The starting design was a 118-residue nanobody modeled against the molybdopterin synthase sulfur carrier subunit from Pseudomonadota. All three of its CDR loops met the target, along with part of its framework. Every structure and binding effect described here was computed rather than measured.

Target sequence: MTSAAEPSTAAVTVLFFARLREELPQPRLHWPWSEAGTVNELRRDIAAQGNDWAALTEDLLVAVNQEMAGPEQTVKPGDEVAFFPPVTGG

Starting nanobody: QVQLQESGGGLVQAGGSLRLSCAASGTISSFYYVGWYRQAPGKEREFVATILGIGYIDYADSVKGRFTISRDNAKNTVYLQMNSLKPEDTAVYYCAVIDKSDPDYDYWGQGTQVTVSS

Predicted structure:
């Protein structure tokens, strides 16, 4: 019987920056993610936890592996995804 | 290992200015994330300003227009220029850094005291 892959290879690292670090319960998640999907699918999966996590359905900017990305960007197991608010005038 | 050293804090009159520095040393390759936070006695730590390696810059509403974050990549140093200081800006100011090569770990400085007298 073959051992399953390590749990860390079936997950993404999710980071929250700027005011999101204060608004959300955690500054960082290691989120189960076994196959490639999109940024939108990831944020909705996390937002399904409800409560404060619904903030992930807002108009946010995203970076994947430290490069700015759009909502259709592919996210694979092992990727790093960062969310941060859009810059506002006040 | 990365070490952060904040400097530039001190006592200043209301309306004055200070420039904080956060210098990184050790095995840092480049900044992915730099954030400035502050904590006044009896309050929770609050976000002040951030600059990301990808060019994103943002400020808390309470400091927007008065504070400016910038960086000097050759020195691995980030600055917070604080103008038009108010007594409510009094706090210990901390920098937090994520190294581009090790995004799973936050590095924090020891903090620098800023005191704004009326």
């Amino acid at each position: 019987m073959t051992s399953a892959a390590e749990p860390s290879t079936a997950a993404v690292t999710v980071l929250f920056f700027a005011r999101l670090r204060e608004e959300l319960p955690q500054p960082r998640l290691h989120w189960p993610w076994s196959e490639a999907g999109t940024v939108n699918e990831l944020r909705r999966d996390i937002a399904a936890q409800g409560n404060d996590w619904a903030a992930l359905t807002e108009d946010l900017l995203v970076a994947v592996n430290q490069e700015m990305a759009g909502p259709e960007q592919t996210v694979k197991p092992g990727d790093e995804v960062a969310f941060f608010p859009p810059v506002t005038g006040g | 290992q990365v070490q952060l050293q904040e400097s530039g804090g001190g006592l200043v009159q209301a309306g004055g200015s200070l420039r904080l520095s956060c210098a990184a040393s050790g095995t840092i390759s480049s900044f992915y994330y730099v954030g400035w936070y502050r904590q006044a006695p009896g309050k929770e730590r609050e976000f002040v300003a951030t600059i990301l390696g990808i060019g994103y810059i943002d400020y808390a509403d309470s400091v927007k227009g008065r504070f400016t974050i910038s960086r000097d990549n050759a020195k691995n140093t980030v600055y917070l220029q604080m103008n038009s200081l108010k007594p409510e800006d009094t706090a210990v100011y901390y920098c937090a850094v994520i190294d581009k090569s090790d995004p799973d770990y936050d590095y924090w400085g020891q903090g620098t005291q800023v005191t704004v007298s009326s």

Residues are numbered sequentially along each chain, not by an antibody scheme. The binder's Tyr32, Tyr33, Leu52 and Ile98 gathered around target Phe17, while its Leu52, Ile54 and Tyr56 covered target Phe84. Among the polar contacts, binder Tyr32 hydrogen-bonded to target Glu80, and binder Asp106 formed salt bridges with target Arg21 and Arg28. Each mutant was built on, and compared with, the best design so far, called the working design.

When Y56M was modeled, the complex was destabilized. Binder Tyr56, in CDR2, had rested against the target's Leu61, Phe84, Pro85 and Val87 and hydrogen-bonded to the backbone of Pro85. The mutant could not be placed with confidence, but a flexible methionine offers neither a flat ring nor a hydroxyl, which may explain the loss.

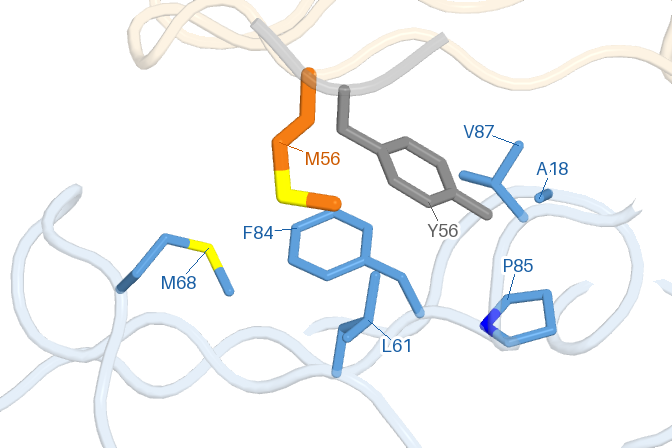
Y56M, with the old side chain in gray, the new one in orange and target residues, including Leu61, Phe84 and Pro85, in blue. Dashes in these pictures mark polar contacts in a single prediction; the text counts only contacts that most of the models share.

As for Y32H, the binder was predicted to end up binding worse. This CDR1 tyrosine had touched the target's Phe17, Gln66 and Glu80. Histidine is shorter and might struggle to reach Glu80 for the hydrogen bond while still covering Phe17, though the mutant's structure was too uncertain to tell.

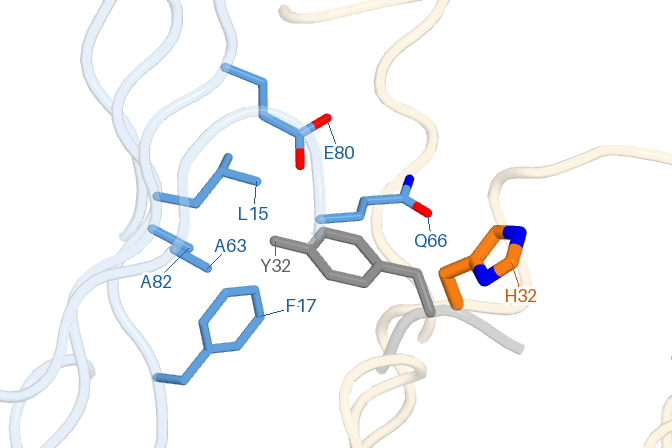
Y32H among target Phe17, Gln66 and Glu80.

The next mutation modeled was Y56R, and it appeared to impair binding severely. No reliable arrangement emerged. The target patch under the tyrosine was largely nonpolar, so burying a charge there would probably cost arginine its surrounding water with little in return.

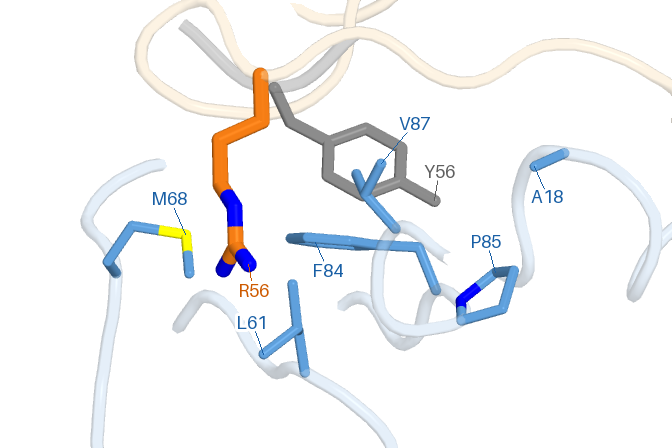
Y56R laid onto the earlier design's pose, beside target Leu61, Phe84, Pro85 and Val87.

The computed verdict on D58L was a large setback. Binder Asp58, in CDR2, had only grazed the target's Ala18, Pro85 and Val87, and the mutant's position was unresolved. Leucine might seem a natural match for such nonpolar neighbors, and the contacts did not explain why it fared so badly.

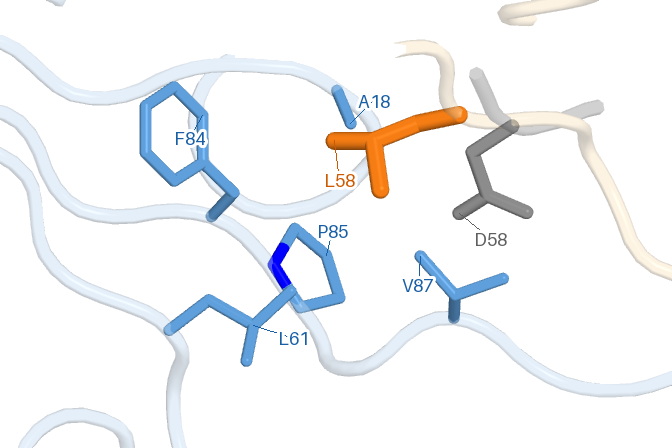
D58L near target Ala18, Pro85 and Val87.

Once Y56A was in place, the nanobody was expected to bind more loosely. There was no trustworthy structure to inspect, but alanine's methyl group presumably left empty much of the space the ring had filled against target Leu61 and Phe84. The starting sequence remained the working design.

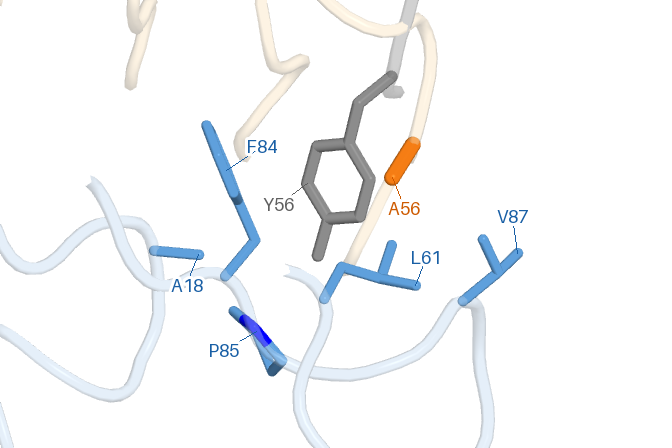
Y56A facing target Leu61, Phe84 and Val87.

Taken on its own, Y33W appeared to favor binding in the model. The CDR1 tyrosine had leaned on target Phe17, and tryptophan kept that contact while also reaching target Arg21. Its broad ring system is a good partner for both aromatic and arginine side chains, a plausible source of the gain. Elsewhere, binder Tyr37 gained a hydrogen bond to target Glu22 as the backbone of binder Phe47 lost one, and binder Tyr56 met target Ala18. Y33W joined the working design.

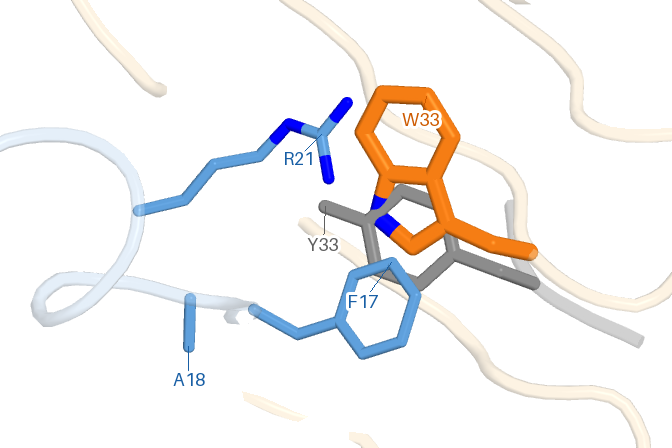
Y33W with target Phe17, Ala18 and Arg21.

When W33F was modeled, the complex became less stable. Phenylalanine still touched target Phe17 but fell short of Arg21, and the bond from binder Tyr37 to target Glu22 disappeared. Both single-ring residues had now trailed tryptophan, suggesting that its reach mattered. Trp33 stayed.

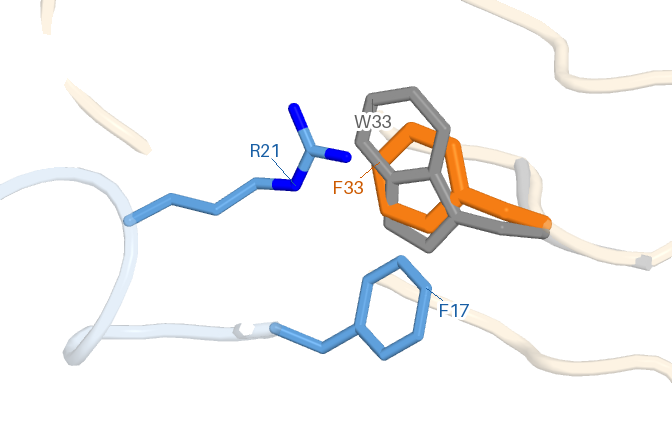
W33F beside target Phe17 and Arg21.

With I98Y, predicted binding ended up worse. Binder Ile98, in CDR3, had been part of the cluster around target Phe17, and the mutant could not be positioned reliably. A longer, more polar tyrosine may have been hard to fit into a spot already crowded with rings.

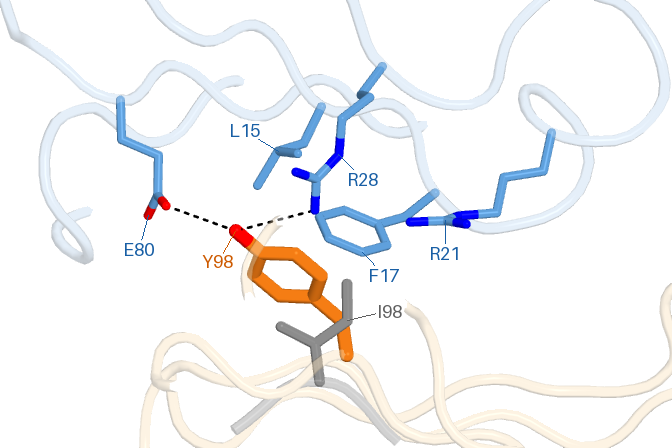
I98Y amid target Leu15, Phe17, Arg21 and Arg28.

Next came Y32K, which was predicted to impair binding greatly. In the working design, Tyr32 lay against the target's Leu15, Phe17, Gln66 and Glu80 and retained its hydrogen bond to Glu80. Lysine could in principle pair with that glutamate, but no convincing structure emerged. A complementary charge was apparently a poor substitute for a large aromatic surface.

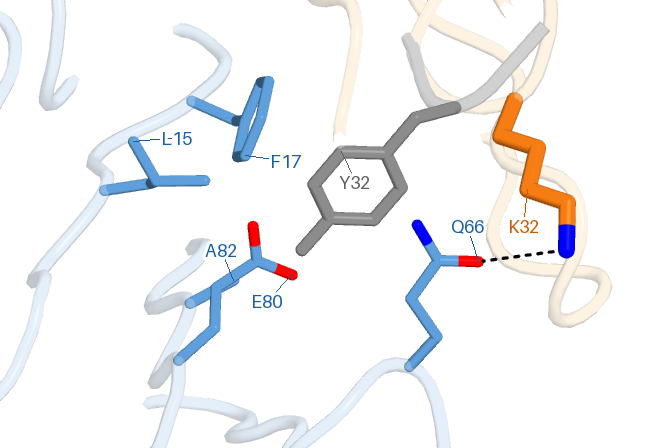
Y32K with target Leu15, Phe17, Gln66 and Glu80.

For D104E, the prediction amounted to a neutral change. The CDR3 aspartate had only brushed target Thr13 and Arg28, whereas the longer glutamate hydrogen-bonded to target Thr13 and His30. Such bonds may do little more than replace bonds to water, and the mutation was not kept.

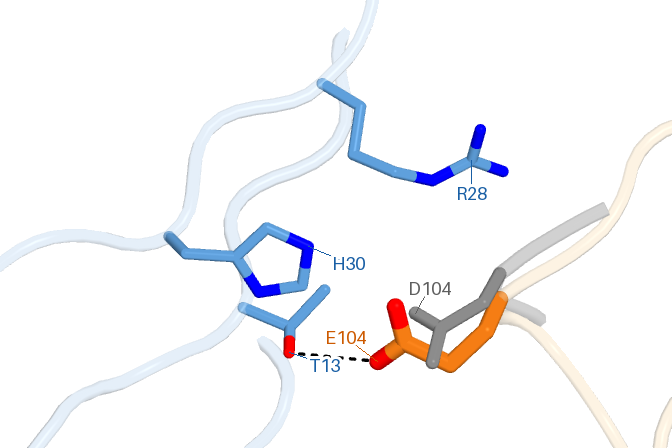
D104E near target Thr13, Arg28 and His30.

Once Y56G was introduced, the modeled nanobody held the target far more loosely. Glycine left no side chain to meet the target's Ala18, Leu61, Phe84, Pro85 and Val87. It may also have made CDR2 floppier, although the mutant's geometry was too doubtful to interpret.

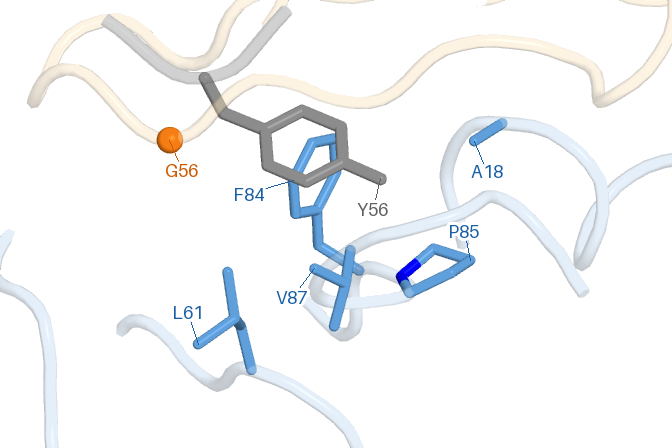
Y56G opposite target Ala18, Leu61, Phe84, Pro85 and Val87.

By itself, Y56F appeared to disfavor binding in the calculation. This mutation removed only the hydroxyl. The ring stayed against target Leu61, Phe84 and Val87, but the hydrogen bond to the Pro85 backbone was gone, as was the packing with Ala18 and Pro85. The hydroxyl therefore seemed to contribute something a ring alone could not, and Tyr56 stayed.

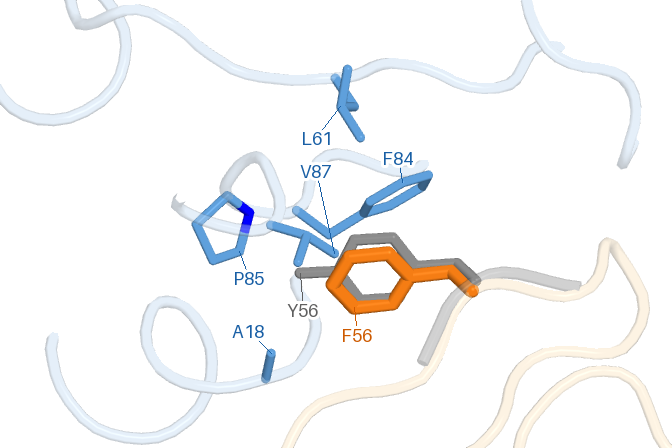
Y56F against target Leu61, Phe84, Pro85 and Val87.

When Y32W was modeled, the complex was greatly stabilized. Tryptophan preserved the contacts with target Phe17 and Gln66 and the hydrogen bond to Glu80, while trading packing against Leu15 and Glu80 for Ala63. Binder Ile98 picked up target Leu15, and binder Ile54 lost touch with target Gln66. Given how histidine and lysine had fared, this site seemed to reward a large aromatic side chain that could also donate a hydrogen bond. The working design now carried Y32W and Y33W.

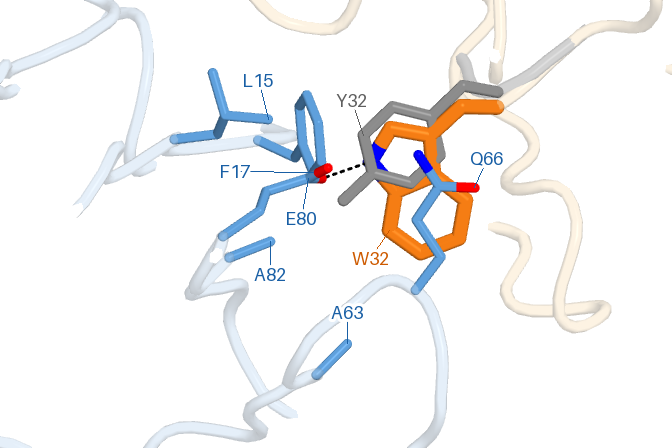
Y32W among target Phe17, Ala63, Gln66 and Glu80.

As for Y56F combined with D104P, the binder was predicted to bind worse. Phe56 again lacked the bond to target Pro85 and the contact with Ala18. Binder Pro104 nestled against target Thr13, Leu15 and Arg28, but the backbone hydrogen bonds from binder positions 103 and 104 to Arg28 were lost, and binder Ile98 left target Leu15. Y56F had already hurt alone in an earlier design, so the proline's own effect was unclear. Neither mutation was kept.

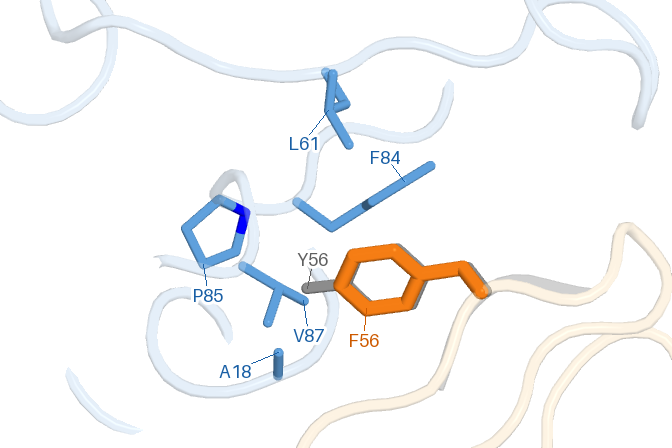
Y56F in the double mutant, with target Leu61, Phe84, Pro85 and Val87.

Another mutant paired I57T with P103V, and it appeared to enhance modeled binding. In CDR2, Thr57 made only glancing contact with target Val87, as isoleucine had. In CDR3, Val103 kept proline's contact with target Glu80 and its backbone bond to Arg28, and added nonpolar packing against Leu15. Binder Asp104 gained a hydrogen bond to target His30, while binder Phe47 and Ile98 drew away from target Ala18 and Leu15, respectively. Neither mutation was tried alone, so the credit could not be divided. Both entered the working design.

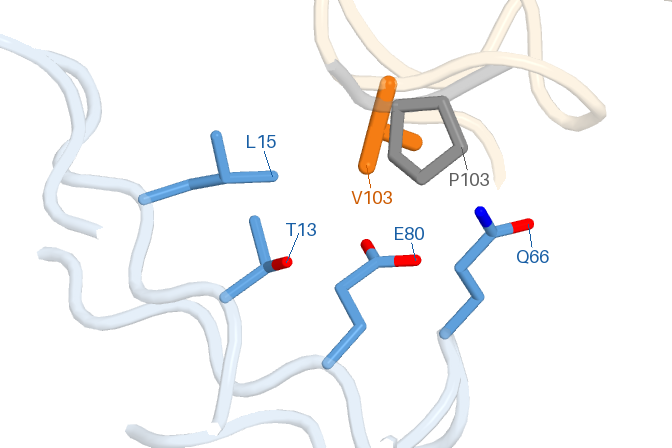
P103V near target Thr13, Leu15, Gln66 and Glu80.

The computed result for I54Y was a major setback. Binder Ile54, in CDR2, had fitted against target Met68 and Phe84, whereas tyrosine gave up both and merely skimmed Gln66. Binder Tyr37 lost its hold on target Glu22, and binder Asp104 its bond to target His30. Binder Phe47 regained its backbone bond to Glu22, and binder Asp58 formed a salt bridge with target Arg19, but that arginine also lay near the like charge of binder Lys64. Such scattered changes suggested that the bulky ring had shifted the whole interface. Ile54 stayed.

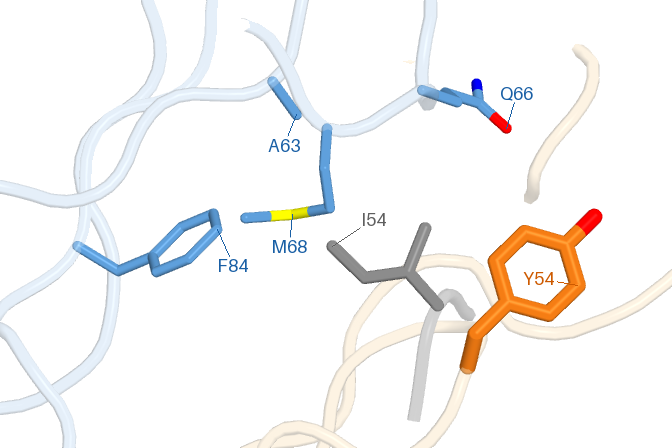
I54Y with target Ala63, Gln66, Met68 and Phe84.

The best design overall carried Y32W, Y33W, I57T and P103V. It was predicted to bind far better than the starting nanobody, with a confidently modeled interface.

Final sequence: QVQLQESGGGLVQAGGSLRLSCAASGTISSFWWVGWYRQAPGKEREFVATILGIGYTDYADSVKGRFTISRDNAKNTVYLQMNSLKPEDTAVYYCAVIDKSDVDYDYWGQGTQVTVSS

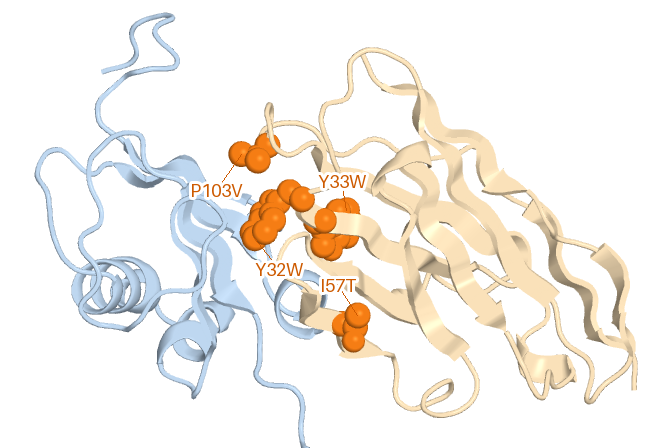
The final complex, with the target in pale blue, the binder in pale orange and the side chains that differ from the start as orange spheres.

Against this target, the predictions favor large aromatic side chains around its Phe17. Tryptophan did best at binder position 32, where it also hydrogen-bonded to target Glu80, and at position 33, where it reached target Arg21. On the nonpolar patch around target Phe84, they favor tyrosine at binder position 56, with its ring for packing and its hydroxyl for the target's Pro85 backbone. They also favor keeping the binder's isoleucines at 54 and 98 and its aspartate at 58, and adopting Thr57 and Val103 as a pair. The salt bridges from binder Asp106 to target Arg21 and Arg28 persisted, though their worth was never tested.

The changes to avoid in the binder, by the same predictions, are histidine or lysine at 32, a smaller ring at 33, tyrosine at 54 or 98, leucine at 58, and any of the replacements tried for Tyr56.